Researcher: The surface this nanobody covers is a helix and its neighbouring loops on an acylphosphatase from Actinomycetes.

The target sequence is: MSSTTRATLFVRGRVQGVGFRWWTRARALELGLVGHARNMDDGRVEVVAEGPPSALDRLEELLREQPSTTRRPGSVTTVVRQDSSAKGAAAGFVER

The starting binder is: EVQLVESGGGLVQPGGSLRLSCAASGRISSFNDMAWYRQAPGKGRELVAGILSDGSTKYADSVKGRFTISRDNAKNTLYLQMNSLRPEDTAVYYCAAYEISGSGFGSGVGLLKEYWGQGTLVTVSS

Modelled complex:
């Protein structure tokens, strides 16, 4: 059907130690996305997702919206998104 | 249709214990994952503990060693055993459940549904 793309999103805010990666995994699974969310050493969370562009856009929208309609834990101050070609990520969406 | 009902909250002194229960109206075995969240007044919601379908568990750093999540498919109930309670554990505790249904876009992934209970208040105070 539509092409699969890959988005890498860097999320800044109070996003480590609050259940943010667990929340992100739940949203990605609701959208049928595969990939992972990983704590970075500088306090950001790296979200890597693969799927249809519309699902990736929705994930970004959920990460950015204020207030959260999905009980997003912590707080998000910035989201930076970079798109790339899909790499055929492993099945599912995981916390790393 | 699926309803989650928490119970077991109450007032307890510091150092005390409580066991929270979350009863499901549907079959708990159909959920991929379940979790406990909490929200203190004026604060954001936070994950307390999660349990995956394979039985693996995850805990917030603030509760490790004190809280234990478990699920009992025969009793159709999720539990949170809370020991060595502190005033900062005061919050409304919410049960959440996650069910994959339908087709997803990636290999082996379906659409996930998320269910929430109404919450049970835990107050830790002398």
């Amino acid at each position: 059907m539509s092409s699969t793309t890959r988005a890498t999103l860097f999320v800044r805010g109070r996003v480590q130690g609050v259940g943010f990666r667990w929340w992100t995994r739940a949203r990605a699974l609701e959208l049928g996305l595969v990939g992972h969310a990983r704590n970075m050493d500088d306090g950001r969370v790296e979200v890597v997702a693969e799927g249809p562009p519309s699902a990736l856009d929705r994930l970004e929208e959920l990460l950015r919206e204020q207030p959260s309609t999905t009980r997003r834990p912590g707080s998000v101050t910035t989201v930076v998104r970079q798109d790339s070609s899909a790499k055929g990520a492993a099945a599912g969406f995981v916390e790393r | 249709e699926v309803q989650l009902v928490e119970s077991g909250g109450g007032l307890v002194q510091p150092g005390g214990s409580l066991r929270l229960s979350c009863a499901a109206s549907g079959r708990i075995s159909s959920f991929n994952d379940m979790a406990w969240y909490r929200q203190a007044p004026g604060k954001g919601r936070e994950l307390v503990a999660g349990i995956l379908s394979d039985g693996s568990t995850k805990y917030a750093d603030s509760v490790k060693g004190r809280f234990t999540i478990s699920r009992d498919n025969a009793k159709n109930t999720l539990y949170l055993q809370m020991n060595s309670l502190r005033p900062e554990d005061t919050a409304v505790y919410y049960c959440a459940a996650y069910e994959i249904s339908g087709s997803g876009f990636g290999s082996g992934v379906g659409l996930l549904k998320e269910y929430w209970g109404q919450g049970t208040l835990v107050t830790v105070s002398s």

Modeller: All structures and binding outcomes here are computed estimates, not measurements. Numbering runs sequentially along each chain, without an antibody scheme. Residues from the binder's framework and its three binding loops, CDR1 to CDR3, surround target Trp22. Each step alters the parent, meaning the best binder so far.

Researcher: Gly50Tyr + Ile51Leu changes two CDR2 residues that graze target Trp22. How does it bind compared with the parent?

Modeller: Far more weakly, by prediction, with no reliable pose. Tyrosine may need room that glycine leaves free, though the substitutions are not separated.

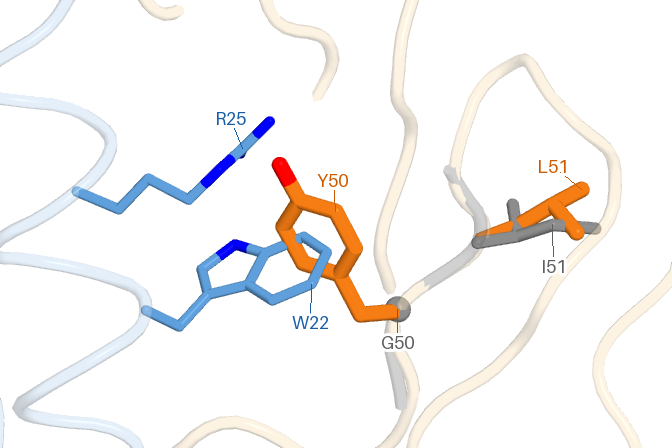
Gly50Tyr + Ile51Leu near target Trp22 and Arg25, with old side chains gray, new ones orange and target residues blue. Each close-up shows one of several predicted models, with close polar atoms joined by dashes; the text goes by what most predictions agree on, which may be fewer bonds.

Researcher: Lys58Asp replaces a CDR2 lysine lying against target Trp22 and Glu95. Is that a stronger or weaker candidate?

Modeller: Weaker, the prediction suggests, and its placement is uncertain. Aspartate probably lacks the reach of lysine, and its charge may repel target Glu95.

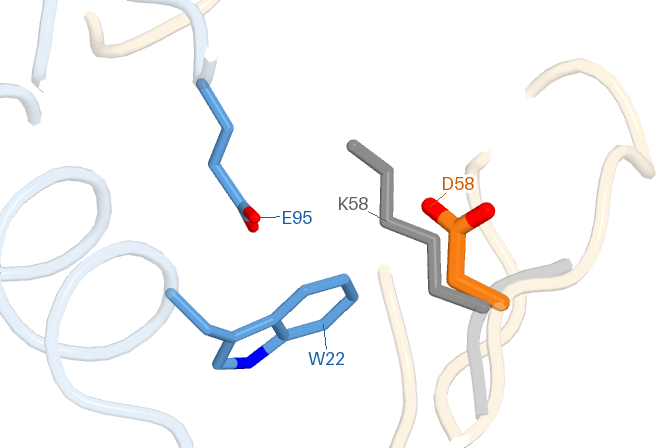
Lys58Asp on the parent's pose, with target Trp22 and Glu95.

Researcher: In CDR3, Val109 rests on target Gly92, while Leu111 brushes target Leu29 and Glu30. Does Val109Asn + Leu111Thr enhance binding?

Modeller: Yes, predicted binding rises greatly, and this becomes the parent. Binder Asn109 only skims target Leu31 and Gly32, but Thr111 hydrogen-bonds to the backbone of target Leu29 through both backbone and side chain. Binder Asp61 gains a backbone bond and packing with target Gly17, and binder Ile100 meets target Leu29, while binder Tyr98 leaves target Ala26. The new bonds may anchor the loop, but neither substitution earns sole credit.

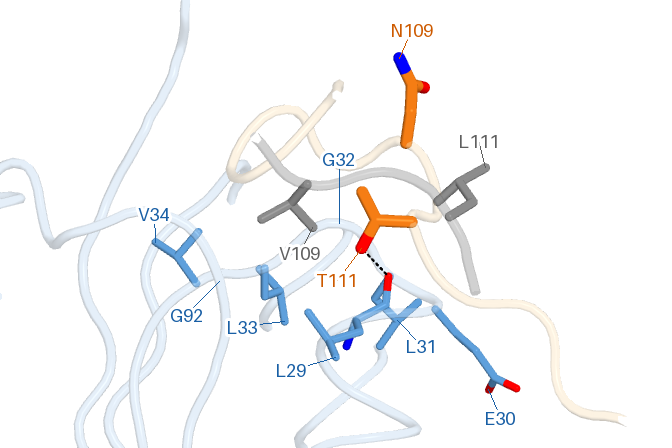
Val109Asn + Leu111Thr with target Leu29 through Val34 and Gly92.

Researcher: Met34Tyr + Gly50Leu alters CDR1 and CDR2 residues that hardly reach target Trp22. What is the consequence?

Modeller: Decline, predicted to be steep. Binder Leu50 presses on target Trp22, while Tyr34 finds no stable contact. The binder shifts, gaining contacts with target Arg71 and Pro73. Its Asp33 and Ala35 stop packing against target Trp22, although Asp33 now hydrogen-bonds to it. Added bulk may displace the ring from its seat.

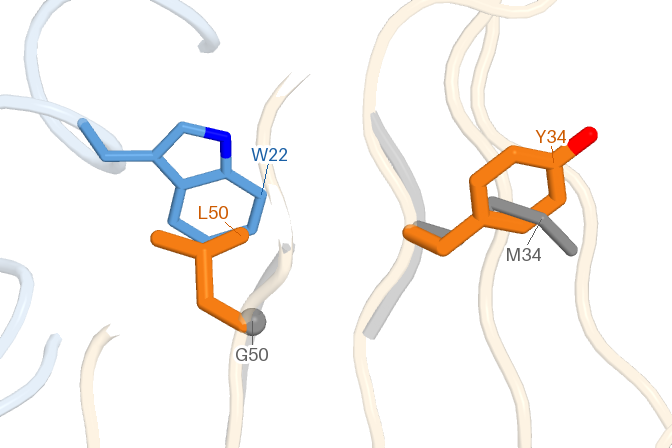
Met34Tyr + Gly50Leu with target Trp22, the parent overlaid on the variant's pose.

Researcher: In CDR3, Gly106 shares a backbone hydrogen bond with target Gly32, and Leu112 covers target Ala26, Leu29 and Glu30. Should Gly106Pro + Leu112Phe be avoided?

Modeller: Yes, modelled binding drops. Binder Phe112 keeps the same partners, but Pro106 merely brushes target Val34. Binder Gly108 and Thr111 also lose backbone bonds to target Gly32 and Leu29. Proline, rigid and lacking an amide hydrogen, may distort the loop, though phenylalanine could contribute.

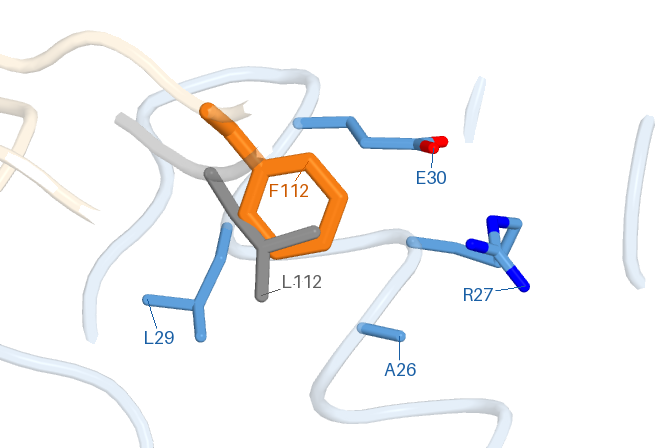
Leu112Phe with target Ala26, Arg27, Leu29 and Glu30.

Researcher: Tyr98Phe + Gly106Pro pairs that proline with a change at CDR3 Tyr98, which packs against and hydrogen-bonds to target Trp22. What is the net effect?

Modeller: A large computed loss, without a dependable pose. Removing the hydroxyl may cost the bond to target Trp22, on top of any loop strain.

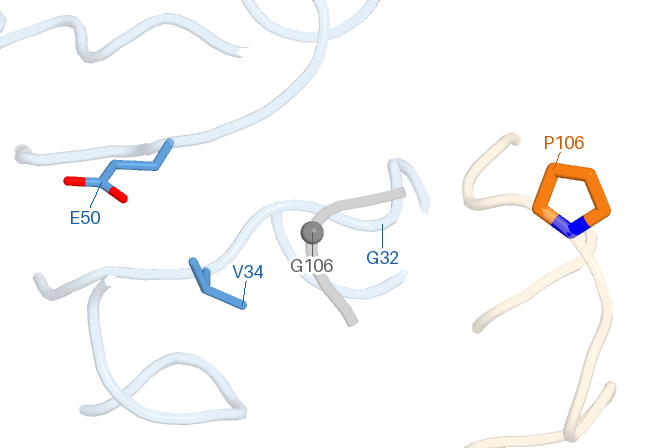
Gly106Pro on the parent's pose, with target Gly32, Val34 and Glu50.

Researcher: Ala35Ile enlarges a CDR1 residue sitting against target Trp22. How does its binding compare?

Modeller: It is expected to bind far more weakly. No clear arrangement emerges, but branched isoleucine plausibly crowds a space that fits a methyl group.

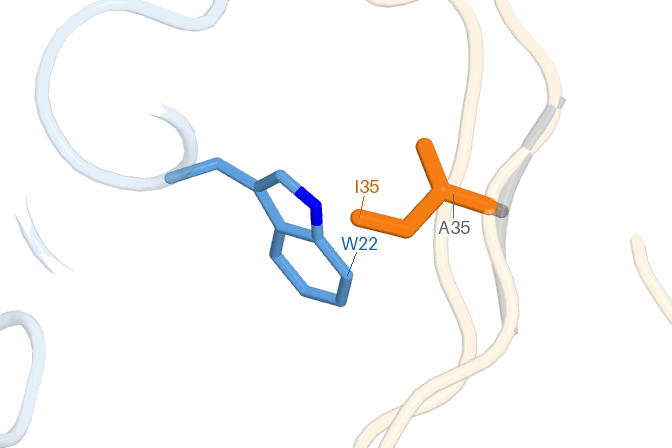
Ala35Ile on the parent's pose, with target Trp22.

Researcher: In this parent, Lys58 leans on target Trp22. Would Lys58Tyr be stronger or weaker?

Modeller: Much weaker in the prediction, with its position unresolved. A rigid ring seems a poor replacement for a flexible, positively charged chain.

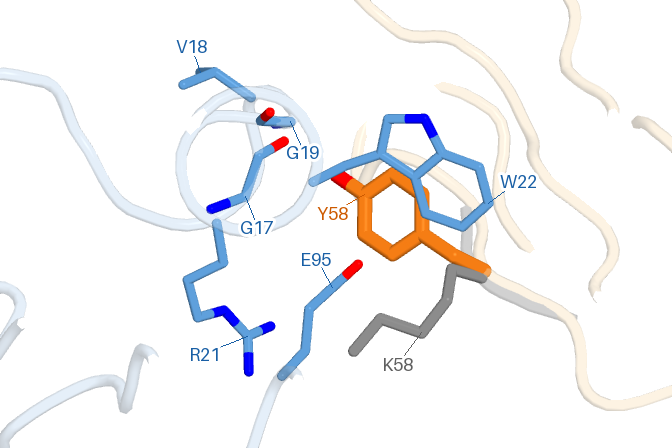
Lys58Tyr on the parent's pose, with target residues including Arg21, Trp22 and Glu95.

Researcher: Tyr98Ile + Phe105Trp replaces the tyrosine bonded to target Trp22 and a CDR3 ring lying on target Val34, Ala91 and Gly92. Does it enhance binding?

Modeller: No, computed binding falls sharply, leaving no trustworthy pose. Isoleucine cannot supply tyrosine's hydroxyl and tryptophan may be too large, so either could be responsible.

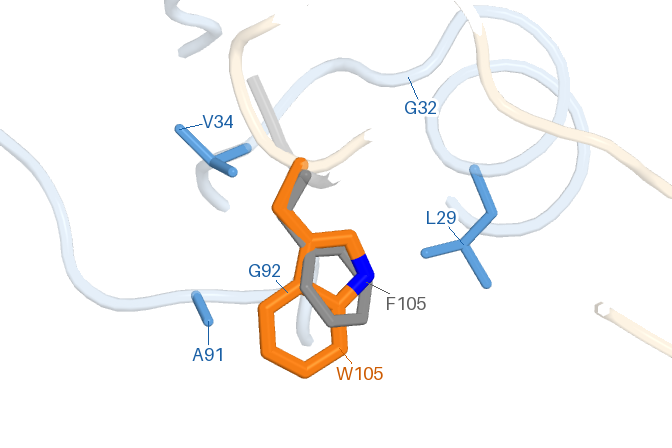
Phe105Trp with target residues including Val34, Ala91 and Gly92.

Researcher: Gly110Arg changes a CDR3 glycine in light contact with target Leu29 through Gly32. What is the verdict?

Modeller: Decline, and a large one as modelled. The pose is uncertain, but arginine may not fit where the loop runs so near the target.

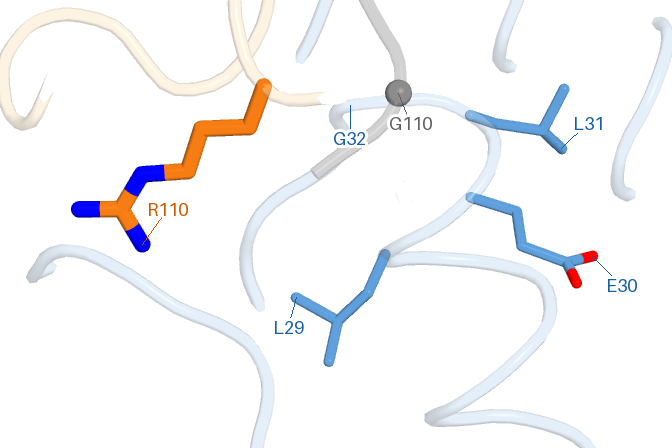
Gly110Arg on the parent's pose, with target Leu29 through Gly32.

Researcher: Binder Asn109 only skims target Leu31 and Gly32. Should Asn109Leu be avoided?

Modeller: Yes, predicted binding drops heavily, and no convincing complex forms. Such faint contacts do not explain this; asparagine may support the loop's shape.

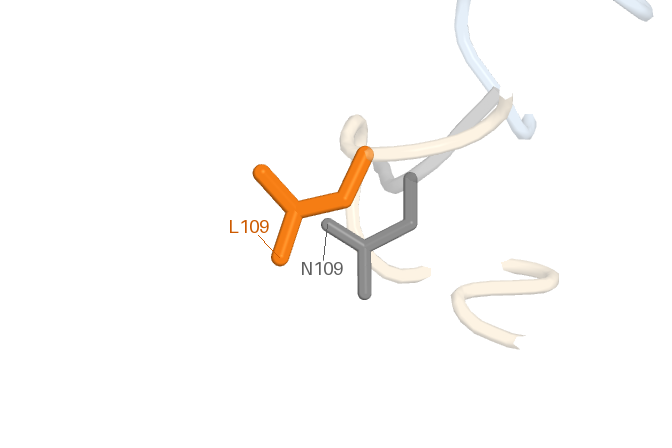
Asn109Leu, with no target residue near enough to draw.

Researcher: Tyr98Met + Gly110Arg changes the tyrosine on target Trp22 and the glycine beside target Leu29 through Gly32. What is the net effect?

Modeller: A large predicted loss, with no settled pose. Gly110Arg does that alone, so methionine's share is unknown.

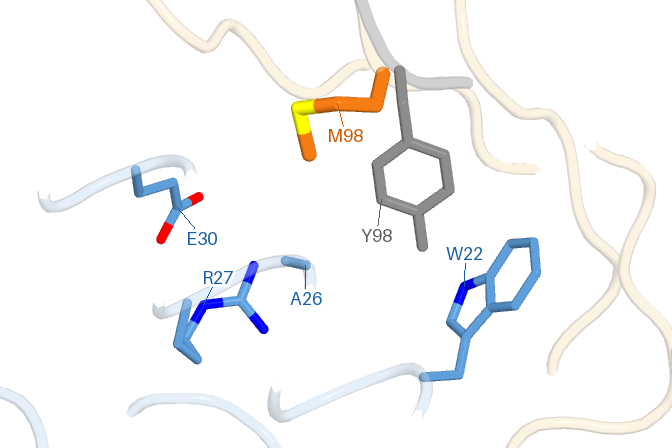
Tyr98Met on the parent's pose, with target Trp22, Ala26, Arg27 and Glu30.

Researcher: Phe105Tyr adds a hydroxyl to the ring on target Val34, Ala91 and Gly92. How does it bind relative to the parent?

Modeller: More tightly, by prediction, and it is carried forward. Binder Tyr105 just grazes target Val34. Binder Tyr98 regains target Ala26, while binder Asp61 and Ile100 lose packing against target Gly17 and Leu29. These contacts do not clearly explain the gain.

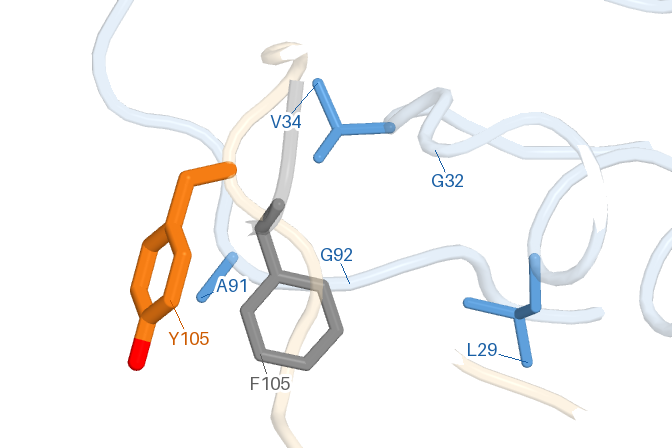
Phe105Tyr with target residues including Val34, Ala91 and Gly92.

Researcher: Ser103Pro replaces a CDR3 serine that scarcely meets target Ala91 and Gly92. Is it a stronger or weaker candidate?

Modeller: Stronger, as modelled, so it becomes the parent. Binder Pro103 nestles against target Ala91 and makes a backbone hydrogen bond with target Gly92. Its ring probably holds the loop in a shape suited to that pairing.

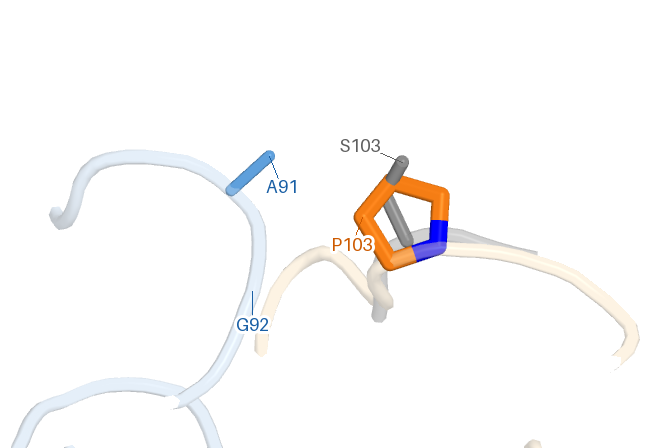
Ser103Pro with target Ala91 and Gly92.

Researcher: Binder Lys58 now lies against target Trp22 and Glu95, forming a salt bridge with the latter. Does Lys58Ser enhance binding?

Modeller: No, it greatly reduces expected binding, and the pose is unreliable. Like aspartate and tyrosine, serine lacks the long, positively charged chain that seems to suit this spot.

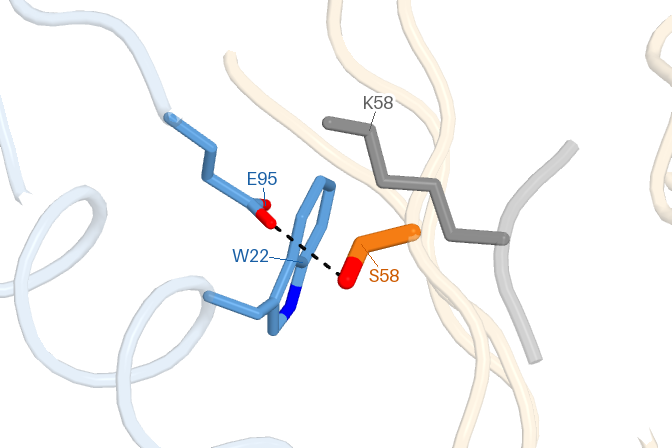
Lys58Ser with target Trp22 and Glu95.

Researcher: Ile51Tyr changes a CDR2 residue in marginal contact with target Trp22. What happens?

Modeller: Decline, computed to be severe. Binder Tyr51 has no lasting target contact, and binder Asp33 loses its packing against target Trp22. The larger ring may act indirectly, by disturbing the nanobody's own packing.

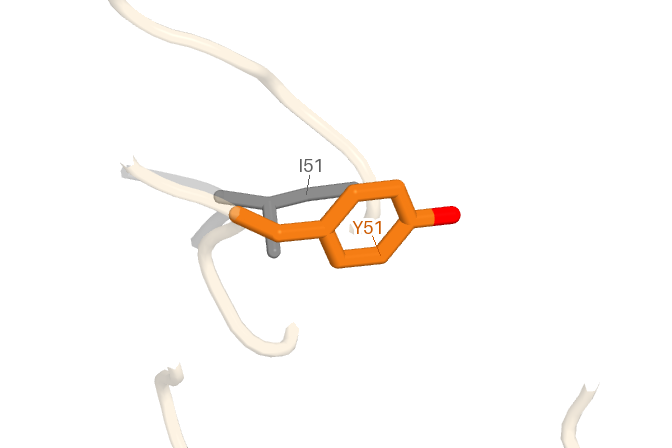
Ile51Tyr, with no target residue near enough to draw.

Researcher: Gly50Arg replaces the CDR2 glycine that grazes target Trp22. Should it be avoided?

Modeller: Yes, modelled binding falls steeply, with no credible placement. Here position 50 changes alone, which supports the inference from the tyrosine and leucine variants that there is little room.

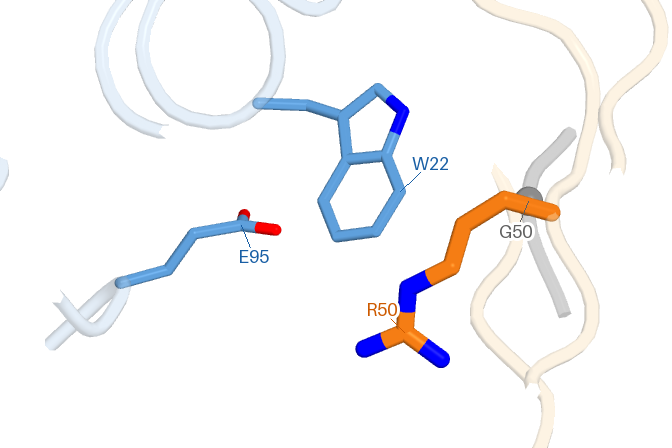
Gly50Arg with target Trp22 and Glu95.

Researcher: Which design ranks best overall?

Modeller: The one carrying Ser103Pro + Phe105Tyr + Val109Asn + Leu111Thr. It is predicted to bind far better than the start, with moderate confidence in its interface.

Its sequence is: EVQLVESGGGLVQPGGSLRLSCAASGRISSFNDMAWYRQAPGKGRELVAGILSDGSTKYADSVKGRFTISRDNAKNTLYLQMNSLRPEDTAVYYCAAYEISGPGYGSGNGTLKEYWGQGTLVTVSS

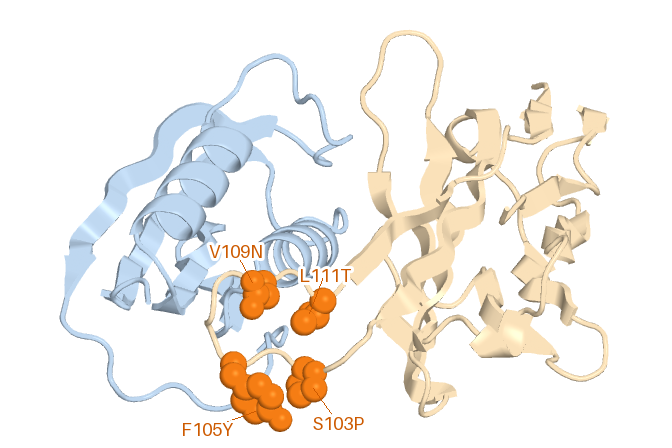
The final complex, with the target pale blue, the binder pale orange and side chains that differ from the start as orange spheres.

Researcher: What does this target want from a binder?

Modeller: The predictions favor a close fit around target Trp22, built from binder Asp33, Ala35, Leu47, Leu52, Lys58 and Tyr98. They prefer small residues at binder positions 35 and 50, isoleucine at 51, and lysine at 58 to reach target Glu95. Tyrosine at 98 looks worth keeping for its hydrogen bond, although it never changes alone. Salt bridges from binder Asp33 and Glu114 to target Arg25 and Arg27 flank this core, but no step tests them.

They also favor a CDR3 shaped to bond with the target's backbone: binder Pro103 and Gly104 with target Gly92, binder Ser107 and Gly108 with target Gly32, and binder Thr111 with target Leu29. That loop fares best with tyrosine at 105, asparagine at 109 and glycine at 110. Proline suits position 103, whereas both variants carrying it at 106 rank lower. The predictions argue against crowding target Trp22, replacing binder Lys58, or putting leucine at 109 or arginine at 110.